Researcher: The target is a PqqD family peptide modification chaperone from Pontixanthobacter, possibly one domain of it.

Target sequence: MSAIRKASGEFIETDVDDETIIVSLASGELFSVKETGLAIWKLIDGSRDRGQLITALSAAYSVDETEIAYDIDAFLTDAARAGLLA

Starting nanobody, numbered sequentially: DVQLVESGGGVVQPGGSLRLSCVASGYSVSEWTSGWYRQAPGKEREKVAHIPPDGTTFYADSAKGRFTISRDESKNTVYLQMNSLRPEDTAAYYCRAQKSPLLPPYWGQGTLVTVSS

This is the structural model for those sequences.
């Protein structure tokens, strides 16, 4: 599977403390990612496919890959719908 | 509009049981991810359990086999059944609801659980 990439020209983002605020340029929608969602967002840099994201987060948080996969799939689904992924 | 009201906390001896309730308003508990978190004094808040809309349940290692998260859609309520309680389970327990991982969660006010002899 191909690496997952952000649609960098379609949003702006700002880091505030332990959170990243994302604003869609197309819709004006505002999003806020923290905790696991922030960790997923930070790992989406064009170098990892879905499986590589799962492996990286499972190792970092010492959490079962089944639970991490569920979290990653939910995140990727919503981010794609919001136009944040290429 | 979104409110989460926890109840059911109290003082219990080691080995005892408690059931926490979180009554939700402003959304349906079947449509959002619900969870229970806890924070002991001087410690970071940690996940105990969560239940996404499809009903799959997930637990922290410290809760597995002892705690059960569930929901009752007719009462729009999320529960945490806590069995075999230990002193290290002493914490403020918080209900959490989240519509999407891209949006901030909502939190209840917390309910205190104290496990001591």

Modeller: Every structure and outcome here is computed, and none has experimental confirmation.

Researcher: How would binding shift if the binder took on p.Thr56Gln/p.Leu102Ile? Thr56 grazes target Tyr70. Leu102, in CDR3, packs against target Phe31, Phe75, Asp78 and Ala79 and makes a backbone hydrogen bond with Ser32.

Modeller: It would probably not shift, so the start remains our reference, the best design so far. Gln56 still grazes Tyr70. Ile102 trades target Ala79 for Val33, and binder Leu103 gains a backbone bond to Ser32, with no net benefit predicted.

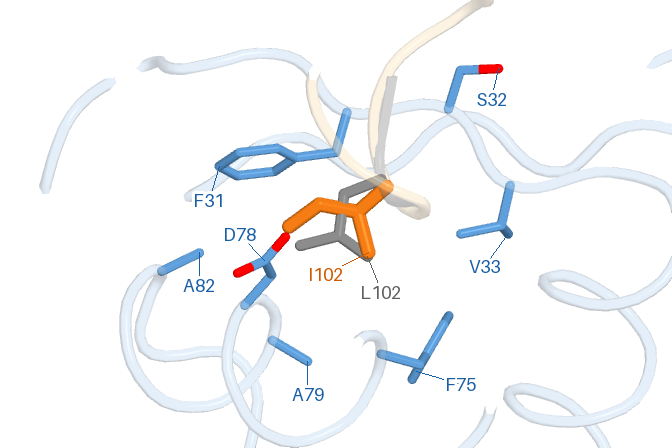
Replacement p.Leu102Ile near target Phe31, Val33 and Phe75, with the old side chain gray, the new orange and the target blue. The close-ups each come from a single predicted structure, whose polar contacts are dashed; a bond that most other predictions lack is treated as absent in the text.

Researcher: Where does p.Leu102Phe/p.Leu103Gly/p.Pro104Asp land relative to the reference? Beside Leu102, binder Leu103 rests on target Phe31, and Pro104 on Ser32.

Modeller: Far below it, with no reliable pose predicted. Losing a hydrophobic side chain and a rigid proline together may unsettle CDR3.

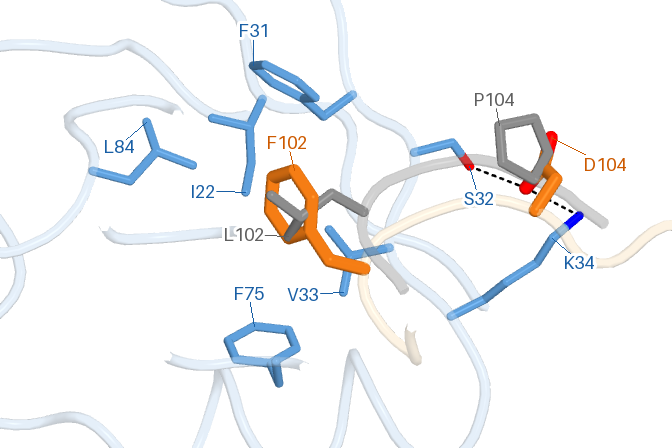
Replacements p.Leu102Phe/p.Pro104Asp near target Phe31, Ser32 and Phe75.

Researcher: Does p.Asp54His/p.Ser100Thr tend to improve or spoil binding? Asp54, in CDR2, packs and hydrogen-bonds with target Tyr70, while Ser100, in CDR3, hydrogen-bonds to target Asp78.

Modeller: It tends to spoil it in the prediction. Thr100 keeps its bond, but His54 only packs against Tyr70, so that lost hydrogen bond is a plausible cause.

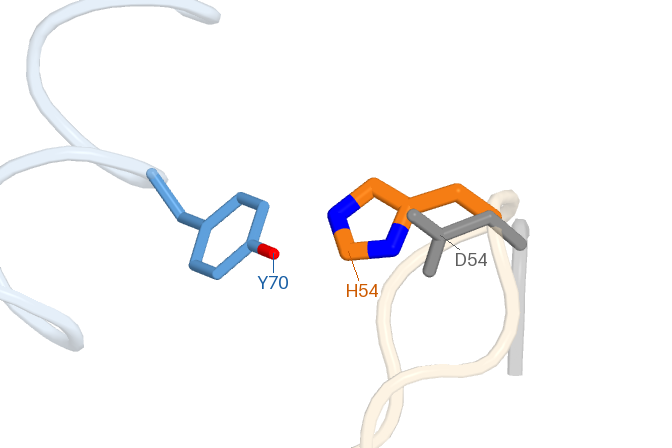
Replacement p.Asp54His beside target Tyr70.

Researcher: Does p.Ser28Thr/p.Leu102Ile strengthen binding? Ser28, in CDR1, has no steady target contact, and Leu102 lies against target Phe31 and Phe75.

Modeller: Yes, predicted binding strengthens, and this candidate becomes the reference. Ile102 again reaches target Val33, and binder Leu103 adds its backbone bond to Ser32, plausibly securing CDR3 along the target's strand. Thr28 makes no steady contact. The first candidate had the same gains, so contacts don't explain the difference.

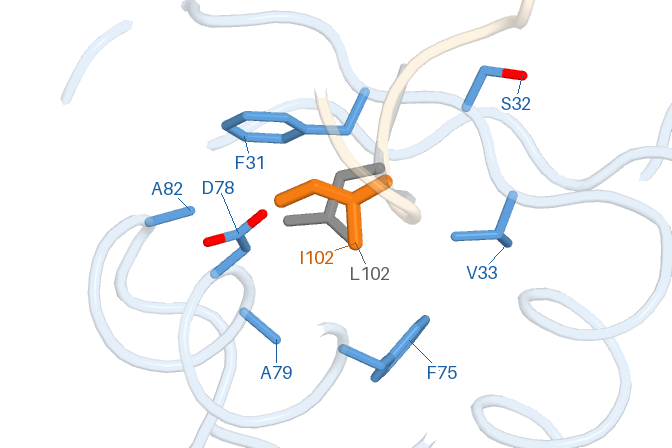
Replacement p.Leu102Ile near target Ser32, Val33 and Phe75.

Researcher: How would binding shift with p.Thr56Lys/p.Ile102Leu/p.Leu103Ser? In this reference, Thr56 packs and hydrogen-bonds with target Tyr70, while Ile102 and Leu103 both touch target Phe31 and bond to Ser32's backbone.

Modeller: It would likely weaken greatly. Lys56 only brushes target Thr66, Ser103 leaves Phe31, and the backbone bonds disappear. Leu102 packs more widely, which apparently cannot compensate.

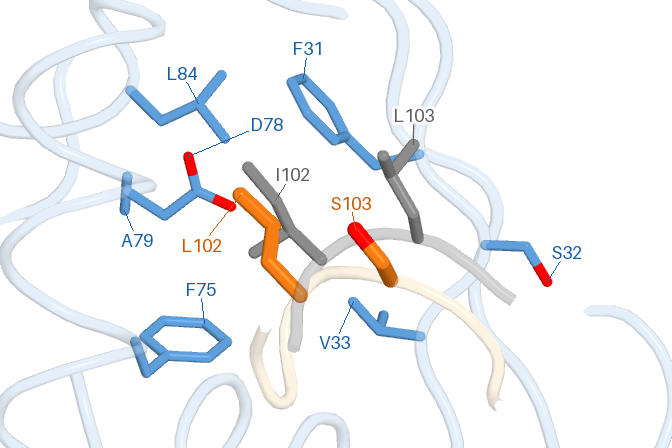
Replacements p.Ile102Leu/p.Leu103Ser near target Phe31, Ser32 and Phe75.

Researcher: Where does p.Arg96Asn/p.Ile102Ser land? Arg96, in CDR3, forms a salt bridge with target Glu35, and Ile102 sits among target Phe31, Val33 and Phe75.

Modeller: Far below the reference, without a dependable modelled pose. Asparagine lacks the charge and serine is too small and polar to fill a hydrophobic patch, so either could be responsible.

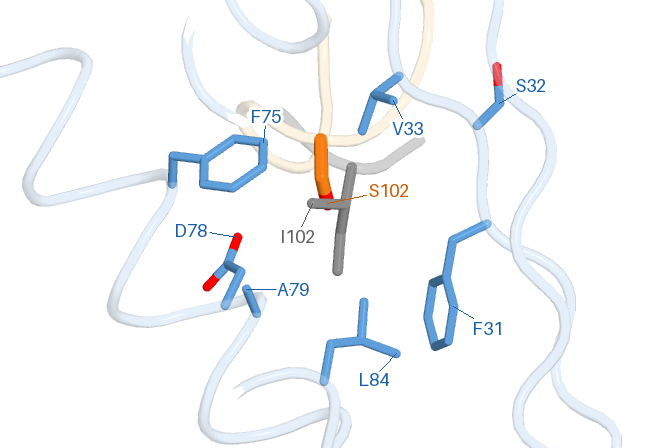
Replacement p.Ile102Ser, laid onto the earlier design's pose, near target Phe31, Val33 and Phe75.

Researcher: Does p.Ile102Leu/p.Leu103Gly tend to help or harm? Both binder residues currently engage target Phe31 and Ser32.

Modeller: It is predicted to harm binding badly. Leu102 still packs, but Gly103 has no side chain to cover Phe31, and neither bonds to Ser32. Glycine's flexibility may loosen the backbone pairing.

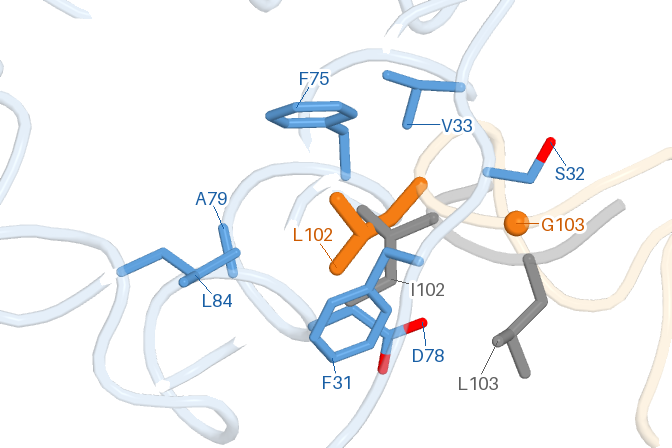
Replacements p.Ile102Leu/p.Leu103Gly near target Phe31, Ser32 and Phe75.

Researcher: Does p.Phe58Arg/p.Arg96Gly/p.Leu103Met strengthen binding? Phe58, in CDR2, lies against target Glu67 and Tyr70, Arg96 pairs with target Glu35, and Leu103 holds target Phe31 and Ser32.

Modeller: No, predicted binding gets much weaker, and no convincing pose emerges. Aromatic packing, a charge pair and the strand contact all change at once, so their effects can't be separated.

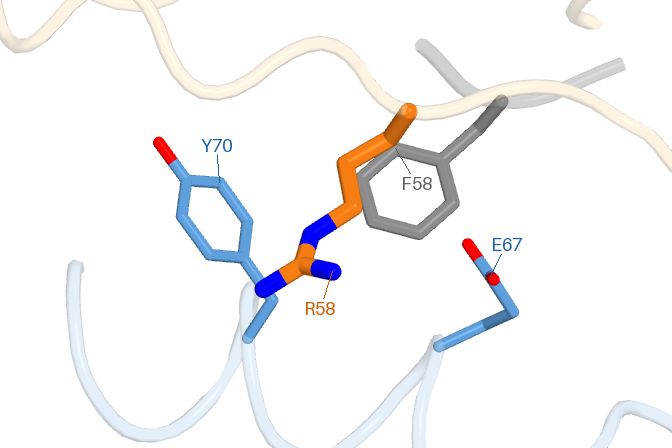
Replacement p.Phe58Arg near target Glu67 and Tyr70.

Researcher: How would p.Asp54Glu/p.Leu103Pro shift binding? Asp54 only skims target Tyr70 in this reference, and Leu103 touches target Phe31 and bonds to Ser32.

Modeller: It would likely weaken sharply, and the pose is uncertain. Proline has no amide hydrogen and restricts the backbone, which could disrupt pairing with the strand, though Glu54 may contribute.

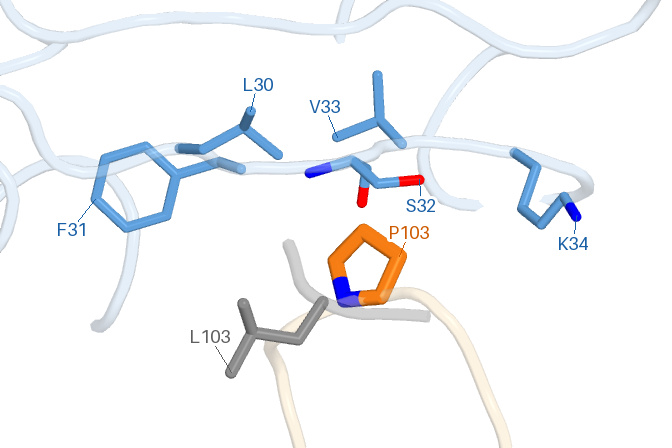
Replacement p.Leu103Pro, laid onto the earlier design's pose, near target Phe31 and Ser32.

Researcher: Where does p.Ile102Leu/p.Pro105Asp land? Ile102 contacts target Phe31, Ser32, Val33 and Phe75, while Pro105, further along CDR3, just brushes target Lys34.

Modeller: Below the reference, as modelled. Asp105 forms no salt bridge with Lys34. The pose shifts, the backbone bonds to Ser32 vanish, and binder Phe58 leaves target Tyr70. The replaced residues may have been holding the loop's shape.

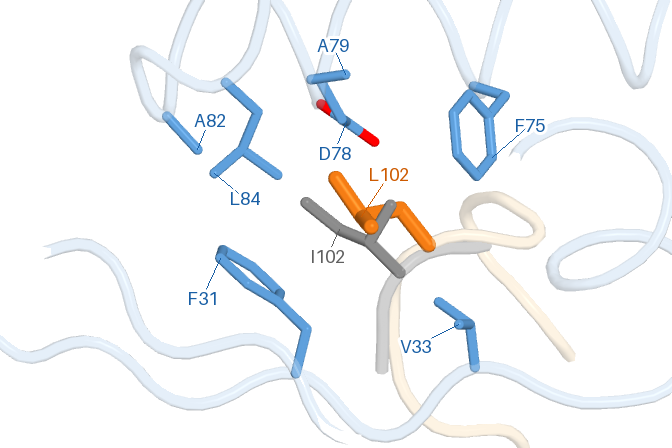
Replacement p.Ile102Leu near target Phe31, Val33 and Phe75.

Researcher: Does p.His50Arg/p.Thr56Gln/p.Lys99Glu tend to improve or spoil binding? His50, in CDR2, packs against target Glu67, Thr56 hydrogen-bonds to target Tyr70, and Lys99, in CDR3, has no steady contact.

Modeller: It tends to improve predicted binding, and all three replacements enter the reference. Arg50 forms salt bridges with Glu67 and Asp71 on the target's helix. Gln56 only grazes target Thr66 and Tyr70, and Glu99 makes no steady contact. A long cation meeting an acidic surface is the likeliest explanation, though it isn't isolated.

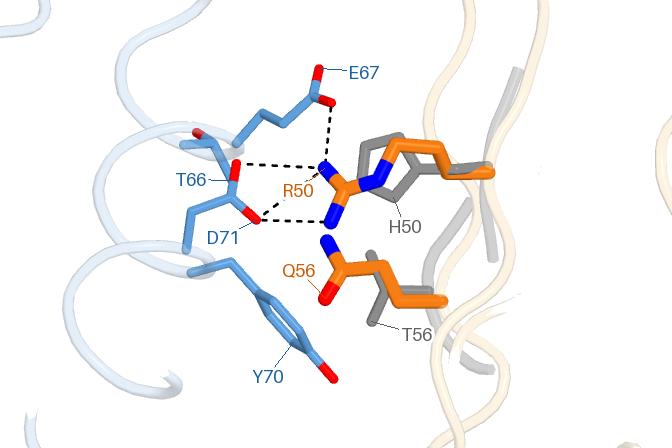
Replacements p.His50Arg/p.Thr56Gln near target Thr66, Glu67, Tyr70 and Asp71.

Researcher: Does p.Phe58Ile/p.Ser100Thr/p.Pro101Val strengthen binding? Phe58 touches target Glu67 and Tyr70, Ser100 bonds to target Asp78, and Pro101 rests on target Ala74 and Phe75.

Modeller: No, it is expected to be much weaker, with no trustworthy pose. Thr100 kept its hydrogen bond earlier, so I suspect the loss of the aromatic ring or of proline's rigidity.

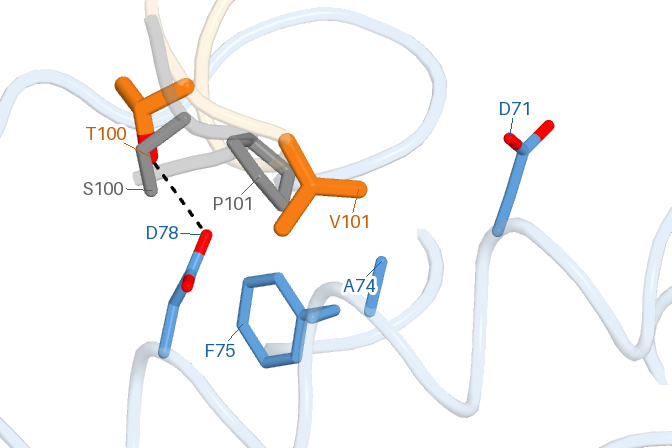
Replacements p.Ser100Thr/p.Pro101Val near target Ala74, Phe75 and Asp78.

Researcher: How would binding shift with p.Arg50Lys/p.Asp54Glu/p.Leu103Phe? Arg50 bridges target Glu67 and Asp71, Asp54 now hydrogen-bonds to target Tyr70, and Leu103 engages target Phe31 and Ser32.

Modeller: It would probably weaken a great deal. Lys50 keeps the salt bridges, but Glu54 loses the bond to Tyr70. Phe103 still touches Phe31, yet neither it nor binder Ile102 bonds to Ser32. Similar chemistry in a different shape seems insufficient.

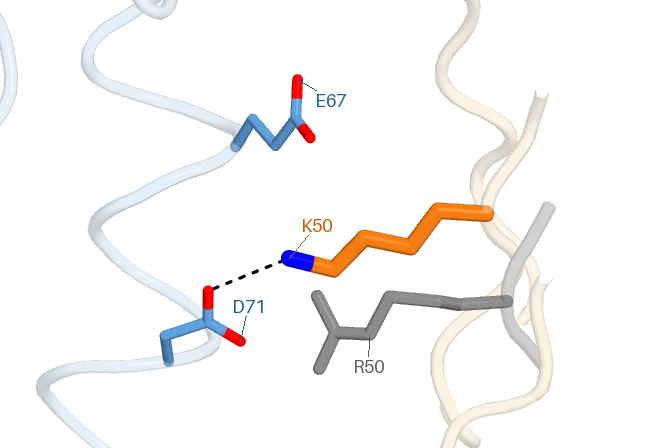
Replacement p.Arg50Lys near target Glu67 and Asp71.

Researcher: Where does p.Arg50His/p.Glu99Lys/p.Leu103Gly land? Arg50 pairs with target Glu67 and Asp71, Glu99 has no steady partner, and Leu103 holds target Phe31 and Ser32.

Modeller: Far below the reference, and the prediction settles on no pose. Giving up both the arginine's charge and the leucine's packing probably undermines separate parts of the interface.

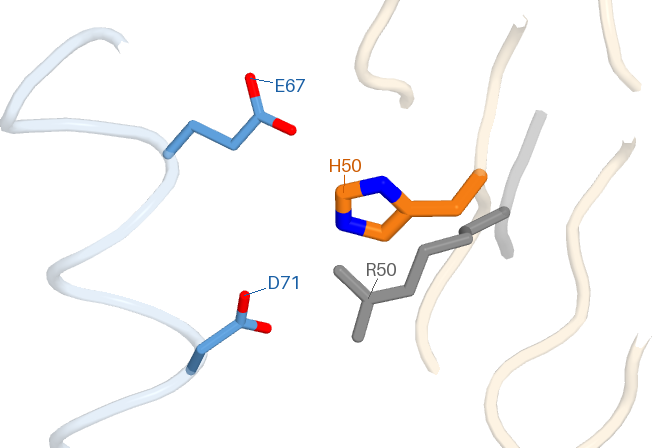
Replacement p.Arg50His near target Glu67 and Asp71.

Researcher: Does p.Arg50His/p.Ile102Leu tend to help or harm? Arg50 meets the target's acidic Glu67 and Asp71, and Ile102 its Phe31, Val33 and Phe75.

Modeller: It harms predicted binding severely. His50, shorter and mostly neutral, merely packs on Glu67. Leu102 keeps its backbone bond but loses Val33, and binder Leu103 lets go of target Ser32. This supports Arg50 and Ile102 as a pair without apportioning credit.

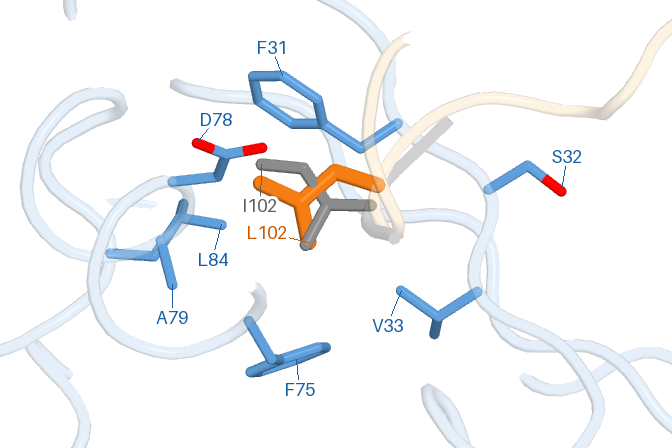
Replacement p.Ile102Leu near target Phe31, Ser32 and Val33.

Researcher: Does p.Ser100Arg/p.Ile102Tyr/p.Pro104His strengthen binding? Ser100 bonds to target Asp78, Ile102 occupies the target's hydrophobic patch, and Pro104 rests on target Ser32.

Modeller: No, modelled binding gets far weaker. Arg100 forms a salt bridge with Asp78, but Tyr102 leaves target Phe31 and Val33 for Gly37 and Ala74, and His104 touches target Lys34. The backbone bonds to Ser32 go, as does binder Asp54's bond to target Tyr70. CDR3 appears displaced.

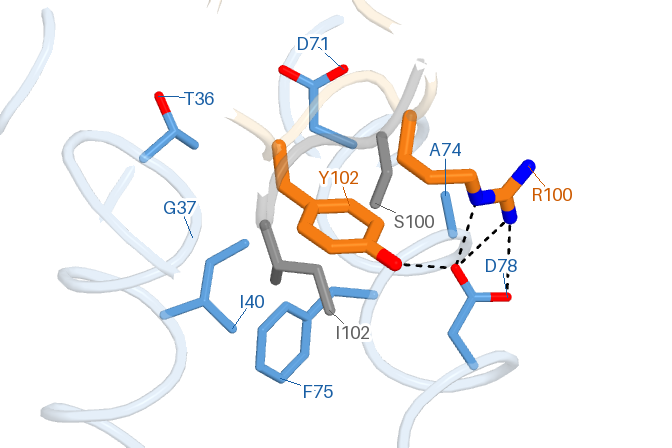
Replacements p.Ser100Arg/p.Ile102Tyr near target Gly37, Ala74 and Asp78, with the old binder laid onto the new pose.

Researcher: How would p.Arg50His/p.Gln56Val/p.Ile102Phe shift binding? Arg50 bridges target Glu67 and Asp71, Gln56 skims target Thr66 and Tyr70, and Ile102 packs by target Phe31 and Phe75.

Modeller: It would likely weaken drastically, with no credible pose. Histidine presumably forfeits the salt bridges again, while phenylalanine's bulk may reposition CDR3.

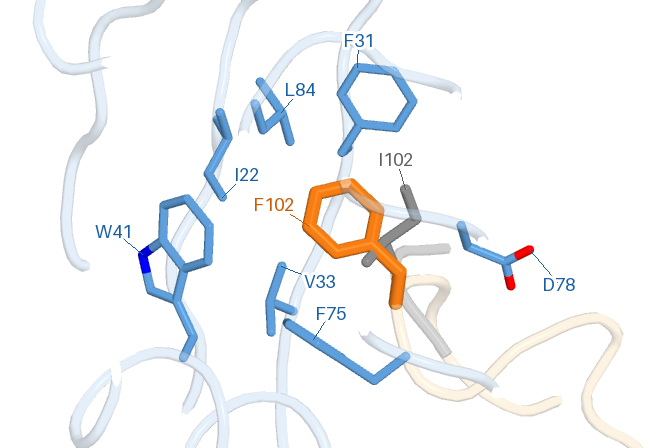
Replacement p.Ile102Phe near target Phe31, Val33 and Phe75.

Researcher: Where does p.Ile102Phe/p.Pro104Glu land? Ile102 bonds to target Ser32 beside the hydrophobic patch, and Pro104 packs on that serine.

Modeller: Below the reference in the prediction. Phe102 does fit, reaching target Ala79, Ala82 and Leu84 too, while Glu104 barely meets Ser32 and Lys34. However, the backbone bonds to Ser32 and binder Arg96's bridge to target Glu35 disappear. Extra packing seems not to repay those losses.

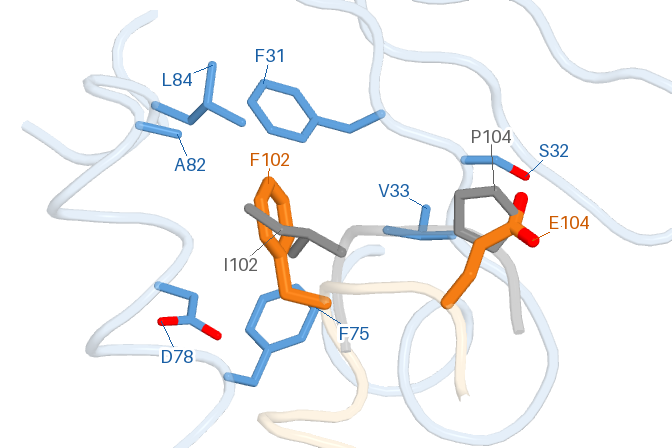
Replacements p.Ile102Phe/p.Pro104Glu near target Phe31, Ser32, Phe75 and Leu84.

Researcher: Does p.Asp54Gly/p.Arg96Tyr tend to improve or spoil binding? Asp54 packs and bonds with target Tyr70, and Arg96 pairs with target Glu35.

Modeller: It tends to spoil predicted binding. Neither new residue keeps a steady contact. Binder Tyr37 gains a hydrogen bond to Glu35, apparently too little to replace what is lost.

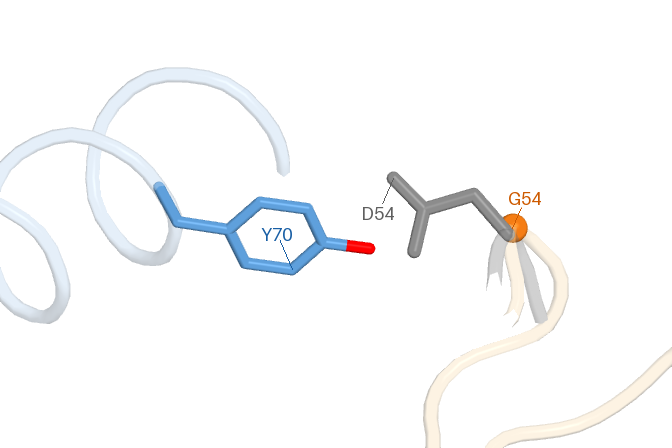
Replacement p.Asp54Gly beside target Tyr70.

Researcher: Which design is best overall?

Modeller: The one carrying p.Ser28Thr/p.His50Arg/p.Thr56Gln/p.Lys99Glu/p.Leu102Ile. It has a confident modelled interface and is predicted to bind far better than the start.

Final sequence: DVQLVESGGGVVQPGGSLRLSCVASGYTVSEWTSGWYRQAPGKEREKVARIPPDGQTFYADSAKGRFTISRDESKNTVYLQMNSLRPEDTAAYYCRAQESPILPPYWGQGTLVTVSS

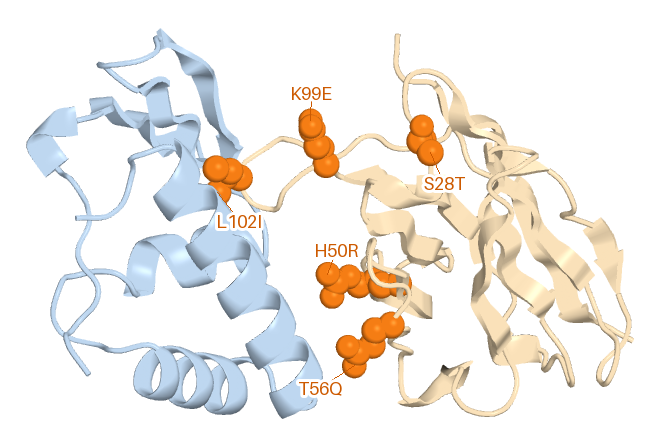
The whole final complex, with the target pale blue, the binder pale orange and side chains that differ from the start as orange spheres.

Researcher: What does this target want from a binder?

Modeller: The predictions favor a CDR3 paired with the backbone of target Ser32. Binder Ile102 sits among target Phe31, Val33 and Phe75, Leu103 covers Phe31, and prolines at 101 and 104 flank them.

They also favor positive charge facing the target's acids: binder Arg50 at Glu67 and Asp71, framework Lys47 at Glu67, and Arg96 at Glu35. Binder Pro52, Asp54 and Phe58 surround target Tyr70, and the small hydroxyl side chain of Ser100 meets target Asp78.

They disfavor candidates that put small, polar or aromatic residues at binder positions 102 and 103, replace the CDR3 prolines, or remove the arginines or Asp54's hydrogen bond. Since replacements always come in groups, each preference is an inference, but added packing or a new salt bridge never appears to make up for losing the pairing with target Ser32.